Mutating a nanobody against a stress-response A/B barrel protein

The starting design is a 122-residue nanobody that sits mainly against the helices of a stress-response A/B barrel domain-containing protein from Alphaproteobacteria. All structures and binding changes here are computed, with none measured in the lab.

Target sequence: MLLTRNRINRDVSAVTARPTLRHVVFFSAKDKADIPAIVEGLQLLSAIPHSTVFEVRQNNHRDALSSEVDVIVYAEFDSAEALSAYKADPLYEASIKAVRPLRDMRIAADF

Starting nanobody: QVQLQESGGGLVQAGGSLRLSCAASGRTSSIIFMGWFRQAPGKEREFVAAVSIRYGNIYNADSVKGRFTISRDNAKNTVSLQMNSLKPEDTAVYYCAAWVRTPTGYSLDTYWGQGTQVTVSS

Backbone model:
């Protein structure tokens, strides 16, 4: 069986390939009553091809030290080109139009 | 499953107006957005306008802002696109779209109409 269970997972993740680009976006709502509408507008992004994993979730606030995030988009892509194509899709503009008037903070990270 | 039927396309002179309509049938209670896309010859399909069925919020592409208005008909399951101040570059096949939540709730299925031709002559 390979070297060790821990080493196999880490070595494969760290060394062999970058098949997954993770795109995480945090949002806050101007008005908390608008959180469901923000979720709905972000769900349009799920109909865009190019991602291999896509979720929109509300923060469940289990972490006592953080309260600023209301909604999370989590997506995975096989390449930077796939992420670029996702952002160029016509539904991406539709989602922006739906969400931007209602959200306050938007913070994104790719890794 | 959802079926969409567009109507209202045609030929119009620049500066004129048209009103497109789209009727949805089938499992319409699961529709959360309806909207319009268009595709001109040799170009990719582009977003025009959409409306949230539950919340009523309206979203327009910048290219049609101030000229096109999407509305939901009281007959429910019908959306319309009022197109004013039409330009030759608005010439395209216009497609109705509906977005329906999947059973998991994490994604949407997209349903398309057959398209209706709009031609704006100069």
């Amino acid at each position: 069986m390979l070297l060790t269970r821990n080493r196999i997972n880490r070595d494969v993740s760290a060394v062999t390939a970058r098949p997954t680009l993770r795109h995480v976006v945090f949002f806050s709502a101007k008005d908390k009553a608008d959180i469901p509408a923000i979720v709905e507008g972000l769900q349009l992004l799920s109909a865009i091809p190019h991602s291999t994993v896509f979720e929109v979730r509300q923060n469940n606030h289990r972490d006592a030290l953080s309260s600023e995030v209301d909604v999370i988009v989590y997506a995975e892509f096989d390449s930077a080109e796939a992420l670029s194509a996702y952002k160029a899709d016509p539904l991406y503009e539709a989602s922006i139009k739906a969400v931007r008037p209602l959200r306050d903070m938007r913070i994104a990270a790719d890794f | 499953q959802v079926q969409l039927q567009e109507s209202g396309g045609g030929l119009v002179q620049a500066g004129g107006s048209l009103r497109l309509s789209c009727a949805a049938s089938g499992r319409t209670s699961s529709i959360i957005f309806m909207g319009w896309f268009r595709q001109a010859p040799g170009k990719e399909r582009e977003f025009v306008a959409a409306v949230s069925i539950r919340y009523g919020n309206i979203y327009n592409a910048d290219s049609v802002k101030g000229r096109f208005t999407i509305s939901r008909d009281n007959a429910k399951n019908t959306v319309s696109l009022q197109m004013n101040s039409l330009k030759p570059e608005d010439t395209a096949v216009y497609y109705c779209a509906a977005w329906v939540r999947t059973p998991t709730g994490y994604s949407l299925d997209t349903y398309w109409g057959q398209g209706t031709q709009v031609t704006v002559s100069s």

Numbering runs sequentially along each chain, without an antibody scheme. In CDR1, F33 lies against target E40, G41 and L44. In CDR2, S52 hydrogen-bonds to target E40, while W99 of CDR3 covers target L44 and L91. Framework F37 and F47 rest on the target helix spanning P90 to A94, and framework D62 forms a salt bridge with target K97. Each variant is made from, and compared with, the best nanobody so far, called the reference.

If the nanobody receives W99V and L108T, it is predicted to bind far less strongly. W99 covers two target leucines, and L108 touches target Q43 and L44. The variant cannot be placed reliably. Lost hydrophobic bulk is a plausible cause, though either mutation could be responsible.

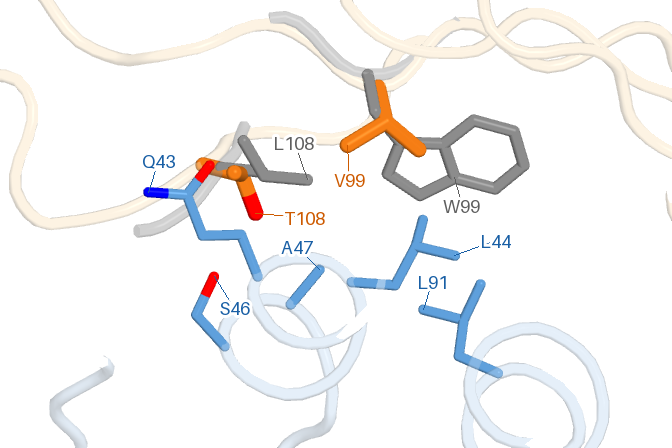
W99V and L108T are overlaid on the earlier pose near target Q43, L44 and L91, with old side chains gray, new ones orange and target residues blue. Each close-up shows one of several predicted models, with close polar atoms joined by dashes; the discussion ignores those that don't recur across predictions.

Engineered into the reference, Y59R and T110P greatly loosen predicted binding. Y59 lies against target K97 and A98, whereas T110 only grazes target A47. No dependable pose results, perhaps because an aromatic contact is lost or proline constrains CDR3.

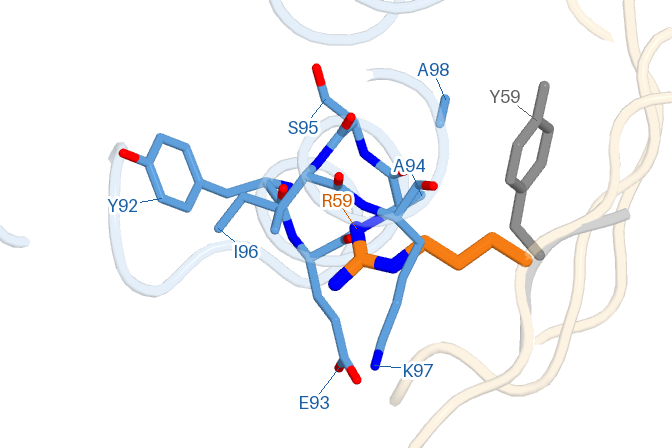
Y59R is overlaid on the earlier pose near target A94, K97 and A98.

Variant F33V with Y55L is predicted to be strongly affinity-lowering. Both original rings contact the target helix around E40, and without them the placement is uncertain. Their separate contributions cannot be read from this pair.

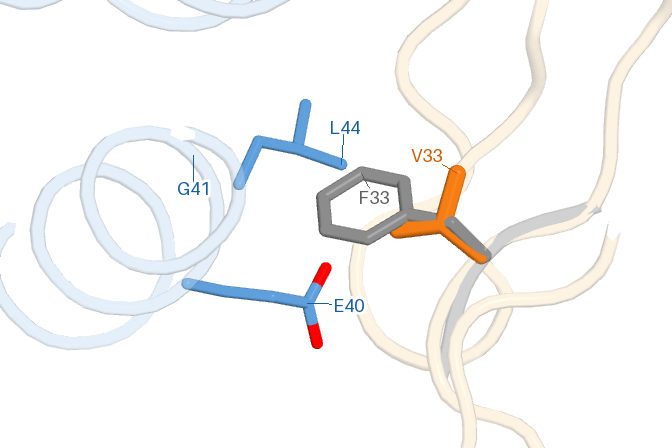
F33V is overlaid on the earlier pose beside target E40, G41 and L44.

Predicted affinity after Y59R and R101M is greatly reduced. R101 has no stable contact to lose, and again no reliable pose emerges. Suspicion falls on the recurring Y59R, although it is not tested alone.

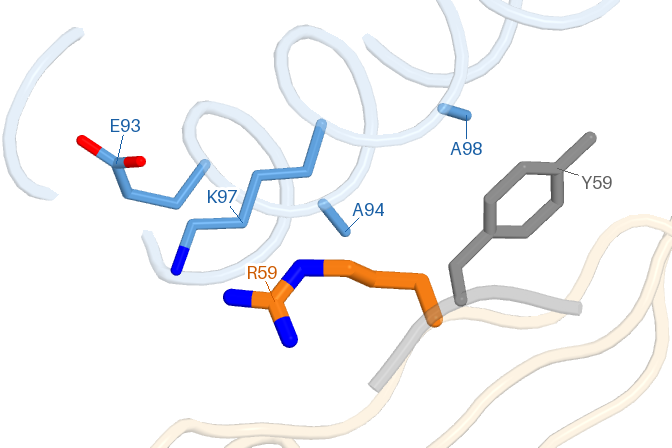
Y59R is shown with target E93, A94, K97 and A98.

Per the model, binding after G105L moves neither up nor down appreciably. Both residues hydrogen-bond to target Q43 through their backbone, which requires no particular side chain. The reference keeps glycine.

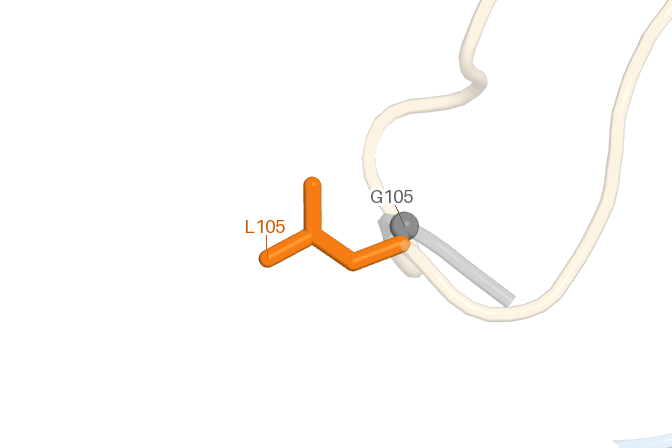
G105L is shown with no target residue close enough to draw.

With W99V and R101H, the nanobody is expected to bind less strongly. There is no trustworthy pose to inspect, but the repeated loss with W99V suggests that valine is too short to replace tryptophan against target L44 and L91.

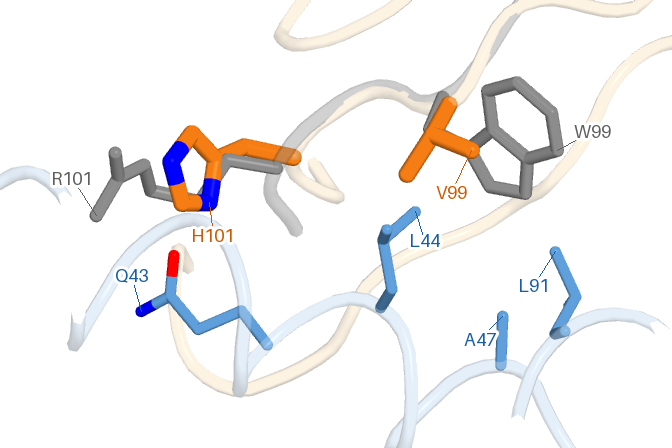
W99V and R101H are overlaid on the earlier pose near target L44, A47 and L91.

Introduced together, F33Y and W99V loosen predicted binding. Both alter side chains resting on target L44, and the pose becomes uncertain. With W99V present, the effect of the added tyrosine hydroxyl cannot be separated out.

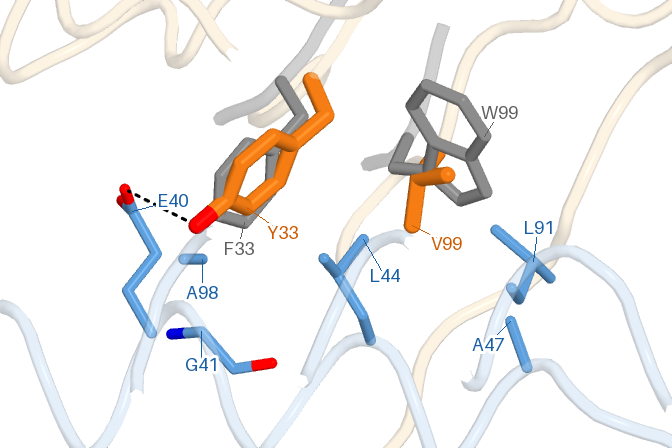
F33Y and W99V are shown with target E40, L44 and L91.

Variant N57R is predicted to be strongly affinity-enhancing. The CDR2 asparagine only brushes target L102, whereas arginine lies against target A98 and hydrogen-bonds to its backbone. Its length probably brings a donor within reach of the carbonyl. The pose also shifts: binder Y59 trades target K97 for L44 and A94, binder F47 trades target E93 for L91, and binder F37 leaves target P90. This more hydrophobic seating may also help. The variant becomes the reference.

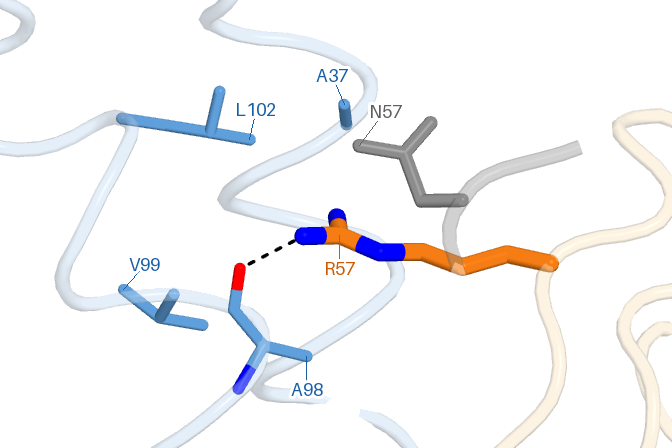
N57R is shown with target A37, A98 and L102.

Computed affinity after Y59V and G105Q is reduced. Y59 now spans target G41, L44, A94 and A98, but valine reaches only A94, K97 and A98. Q105 keeps the backbone bond to target Q43, while binder F47 and W99 lose contacts. The missing tyrosine bridge between helices is a plausible cause, though G105Q may contribute.

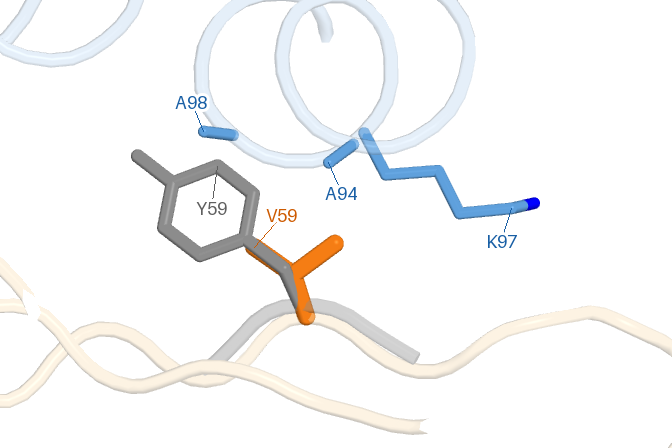
Y59V is shown near target A94, K97 and A98, with the old binder overlaid on the new pose.

Built into the reference, Y106V and L108S roughly preserve predicted binding. Valine loses a hydrogen bond to target R57 but still touches it and E55, and keeps the backbone pairing with target V56. Serine gives up packing against target Q43 while hydrogen-bonding to S46. The retained contacts may explain the tolerance. Neither mutation is kept.

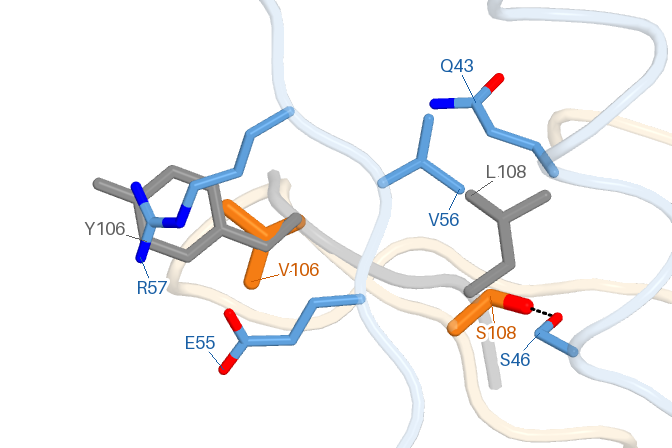
Y106V and L108S are shown with target Q43, S46 and E55 to R57.

Per the model, binding after A50L and Y55A moves downward. L50 only skims target L44 and A94, and A55 loses the tyrosine's contact with target E40. In the shifted pose, binder S52 and R57 lose their hydrogen bonds to target E40 and A98. A new salt bridge from binder R57 to target D34 apparently does not compensate.

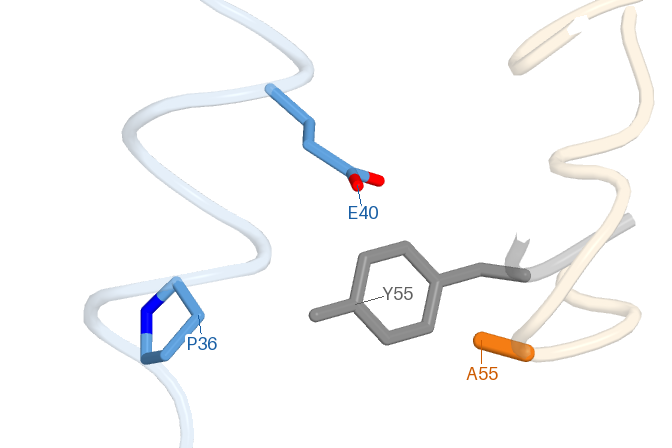
Y55A is shown with target P36 and E40.

If the reference receives F33K, it is predicted to bind far less strongly. The ring rests on target E40 and L44, and lysine leaves no reliable pose. Even beside a glutamate, this site seems to favor a nonpolar face over a positive charge.

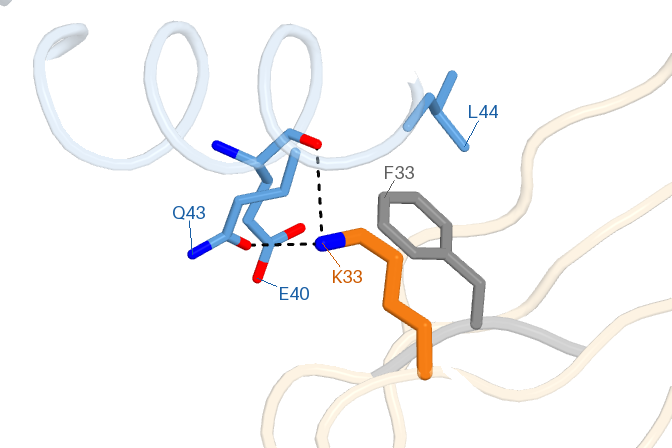
F33K is shown with target E40, Q43 and L44.

Engineered into the reference, G105A greatly loosens modelled binding. The backbone bond to target Q43 survives, but the pose shifts, binder R57 leaves target A98 for D34 and L102, and binder F47 leaves target L91. Local contacts do not explain this, especially as the larger leucine is tolerated in the starting design.

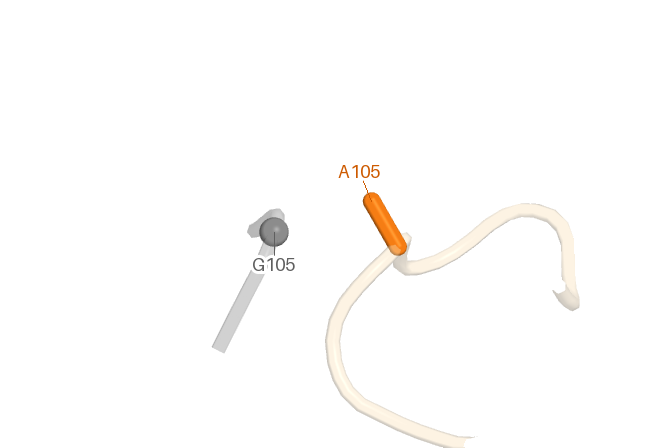
G105A is shown with no target residue near enough to draw.

Variant Y55L with W99L is predicted to be affinity-enhancing. L55 touches target A37 as well as E40. L99 stays against target L44 and A47, though it loses L91 and the hydrogen bond to the L44 backbone. Leucine may supply nonpolar reach that valine lacks at position 99, but neither mutation can be credited alone. Both enter the reference, which also points to F33V as the likelier cause of the earlier loss alongside Y55L.

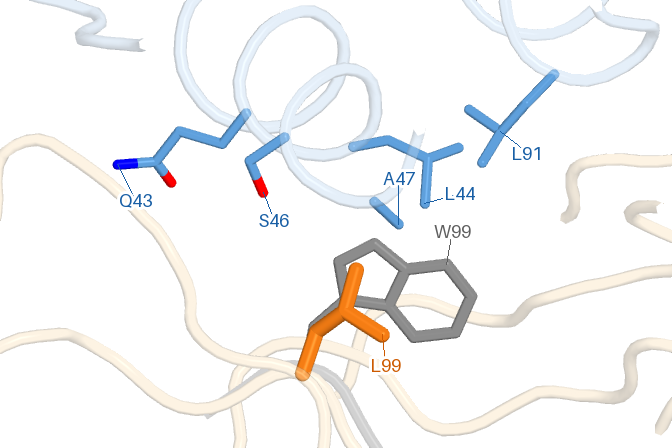
W99L is shown with target L44, A47 and L91.

Predicted affinity after F33Y alone is greatly reduced. Tyrosine keeps the packing against target E40 and L44 and even adds a hydrogen bond to the E40 backbone, while binder Y59 loses target G41. These changes hardly explain so large a drop, though crowding or the cost of burying a hydroxyl might.

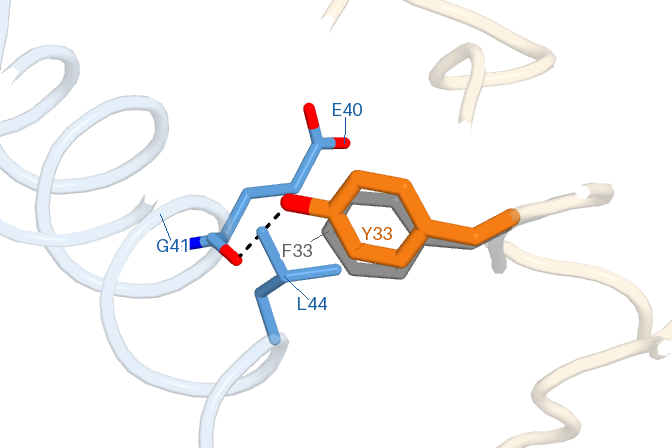
F33Y is shown with target E40, G41 and L44.

Per the model, binding after S107T stays about level. Both residues hydrogen-bond to the backbone of target F54, so the extra methyl seems to add little. The reference keeps serine.

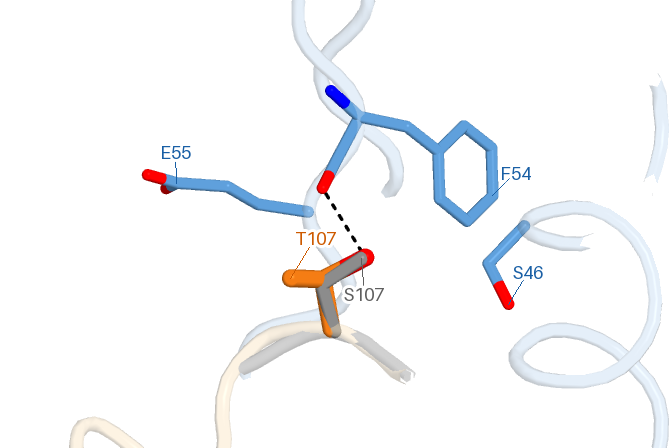
S107T is shown with target S46, F54 and E55.

With I32K and R54E, the nanobody is expected to bind more strongly. I32 grazes target E40 and Q43, and K32 only Q43. R54 brushes target P36 and E40, while E54 makes no lasting contact. The gain may be indirect, since binder R57 adds a hydrogen bond to the target A37 backbone and binder Y59 adds one to target E40. Both mutations are carried forward.

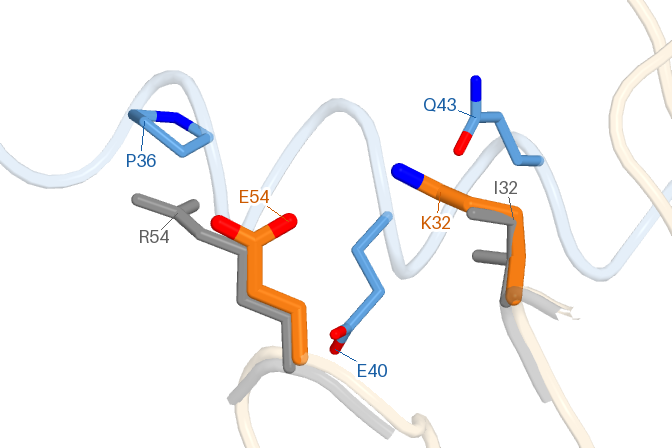
I32K and R54E are shown with target P36, E40 and Q43.

Added to this reference, F33Y and L108W greatly loosen predicted binding. Both original residues touch target Q43, and the variant cannot be positioned with confidence. F33Y could account for the loss, given its effect alone, so the role of tryptophan remains unclear.

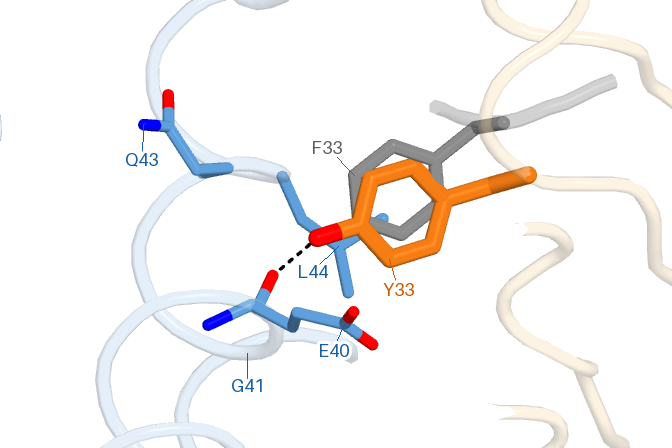
F33Y is shown with target E40, G41, Q43 and L44.

Variant L55W with R57M is predicted to be affinity-lowering. Tryptophan keeps target E40 but loses A37. Methionine cannot donate arginine's side-chain hydrogen bonds to the backbones of target A37 and A98, and binder Y59 loses its bond to E40. This fits an anchoring role for arginine without isolating it.

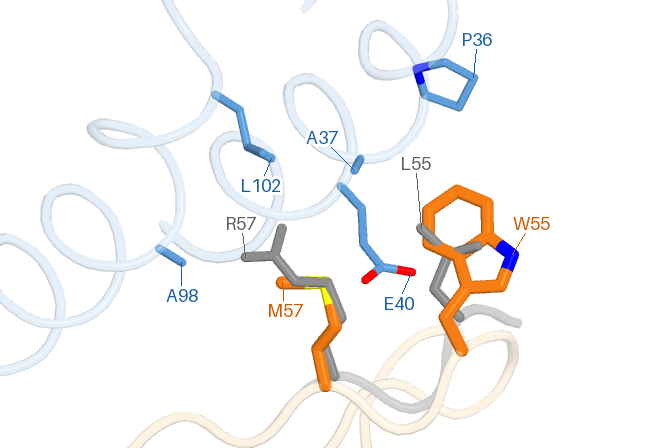
L55W and R57M are shown with target A37, E40 and A98.

The best design overall carries I32K, R54E, Y55L, N57R and W99L. It is predicted to bind far better than the starting nanobody, with a confidently modelled interface.

Final nanobody: QVQLQESGGGLVQAGGSLRLSCAASGRTSSIKFMGWFRQAPGKEREFVAAVSIELGRIYNADSVKGRFTISRDNAKNTVSLQMNSLKPEDTAVYYCAALVRTPTGYSLDTYWGQGTQVTVSS

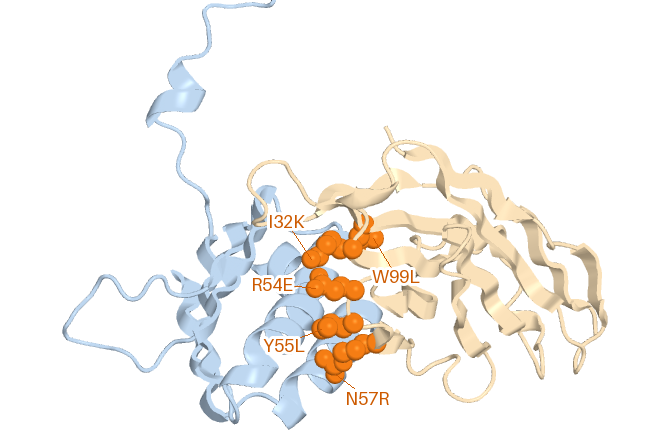
The whole final complex shows the target in pale blue and the binder in pale orange, with mutated side chains as orange spheres.

The predictions favor a binder that covers the target's nonpolar helical surface around L44 and L91 and makes hydrogen bonds along its border. On the binder, the clearest preferences are phenylalanine at 33 and arginine at 57, which reaches the backbones of target A37 and A98. Paired mutations also support tyrosine at 59 to span the helices, leucines at 55 and 99, and K32 with E54 at the rim.

The modelled interface further uses binder F37 and F47 against target L91, binder S52 against target E40, and binder D62 against target K97, although none of these is varied. Binder positions 106 to 108, beside the target strand, accept some substitutions that keep the hydrogen bonds to its backbone. The predictions disfavor lysine or tyrosine at 33 and alanine at 105 and, less certainly, valine at 99 or replacing Y59 or R57 in the binder.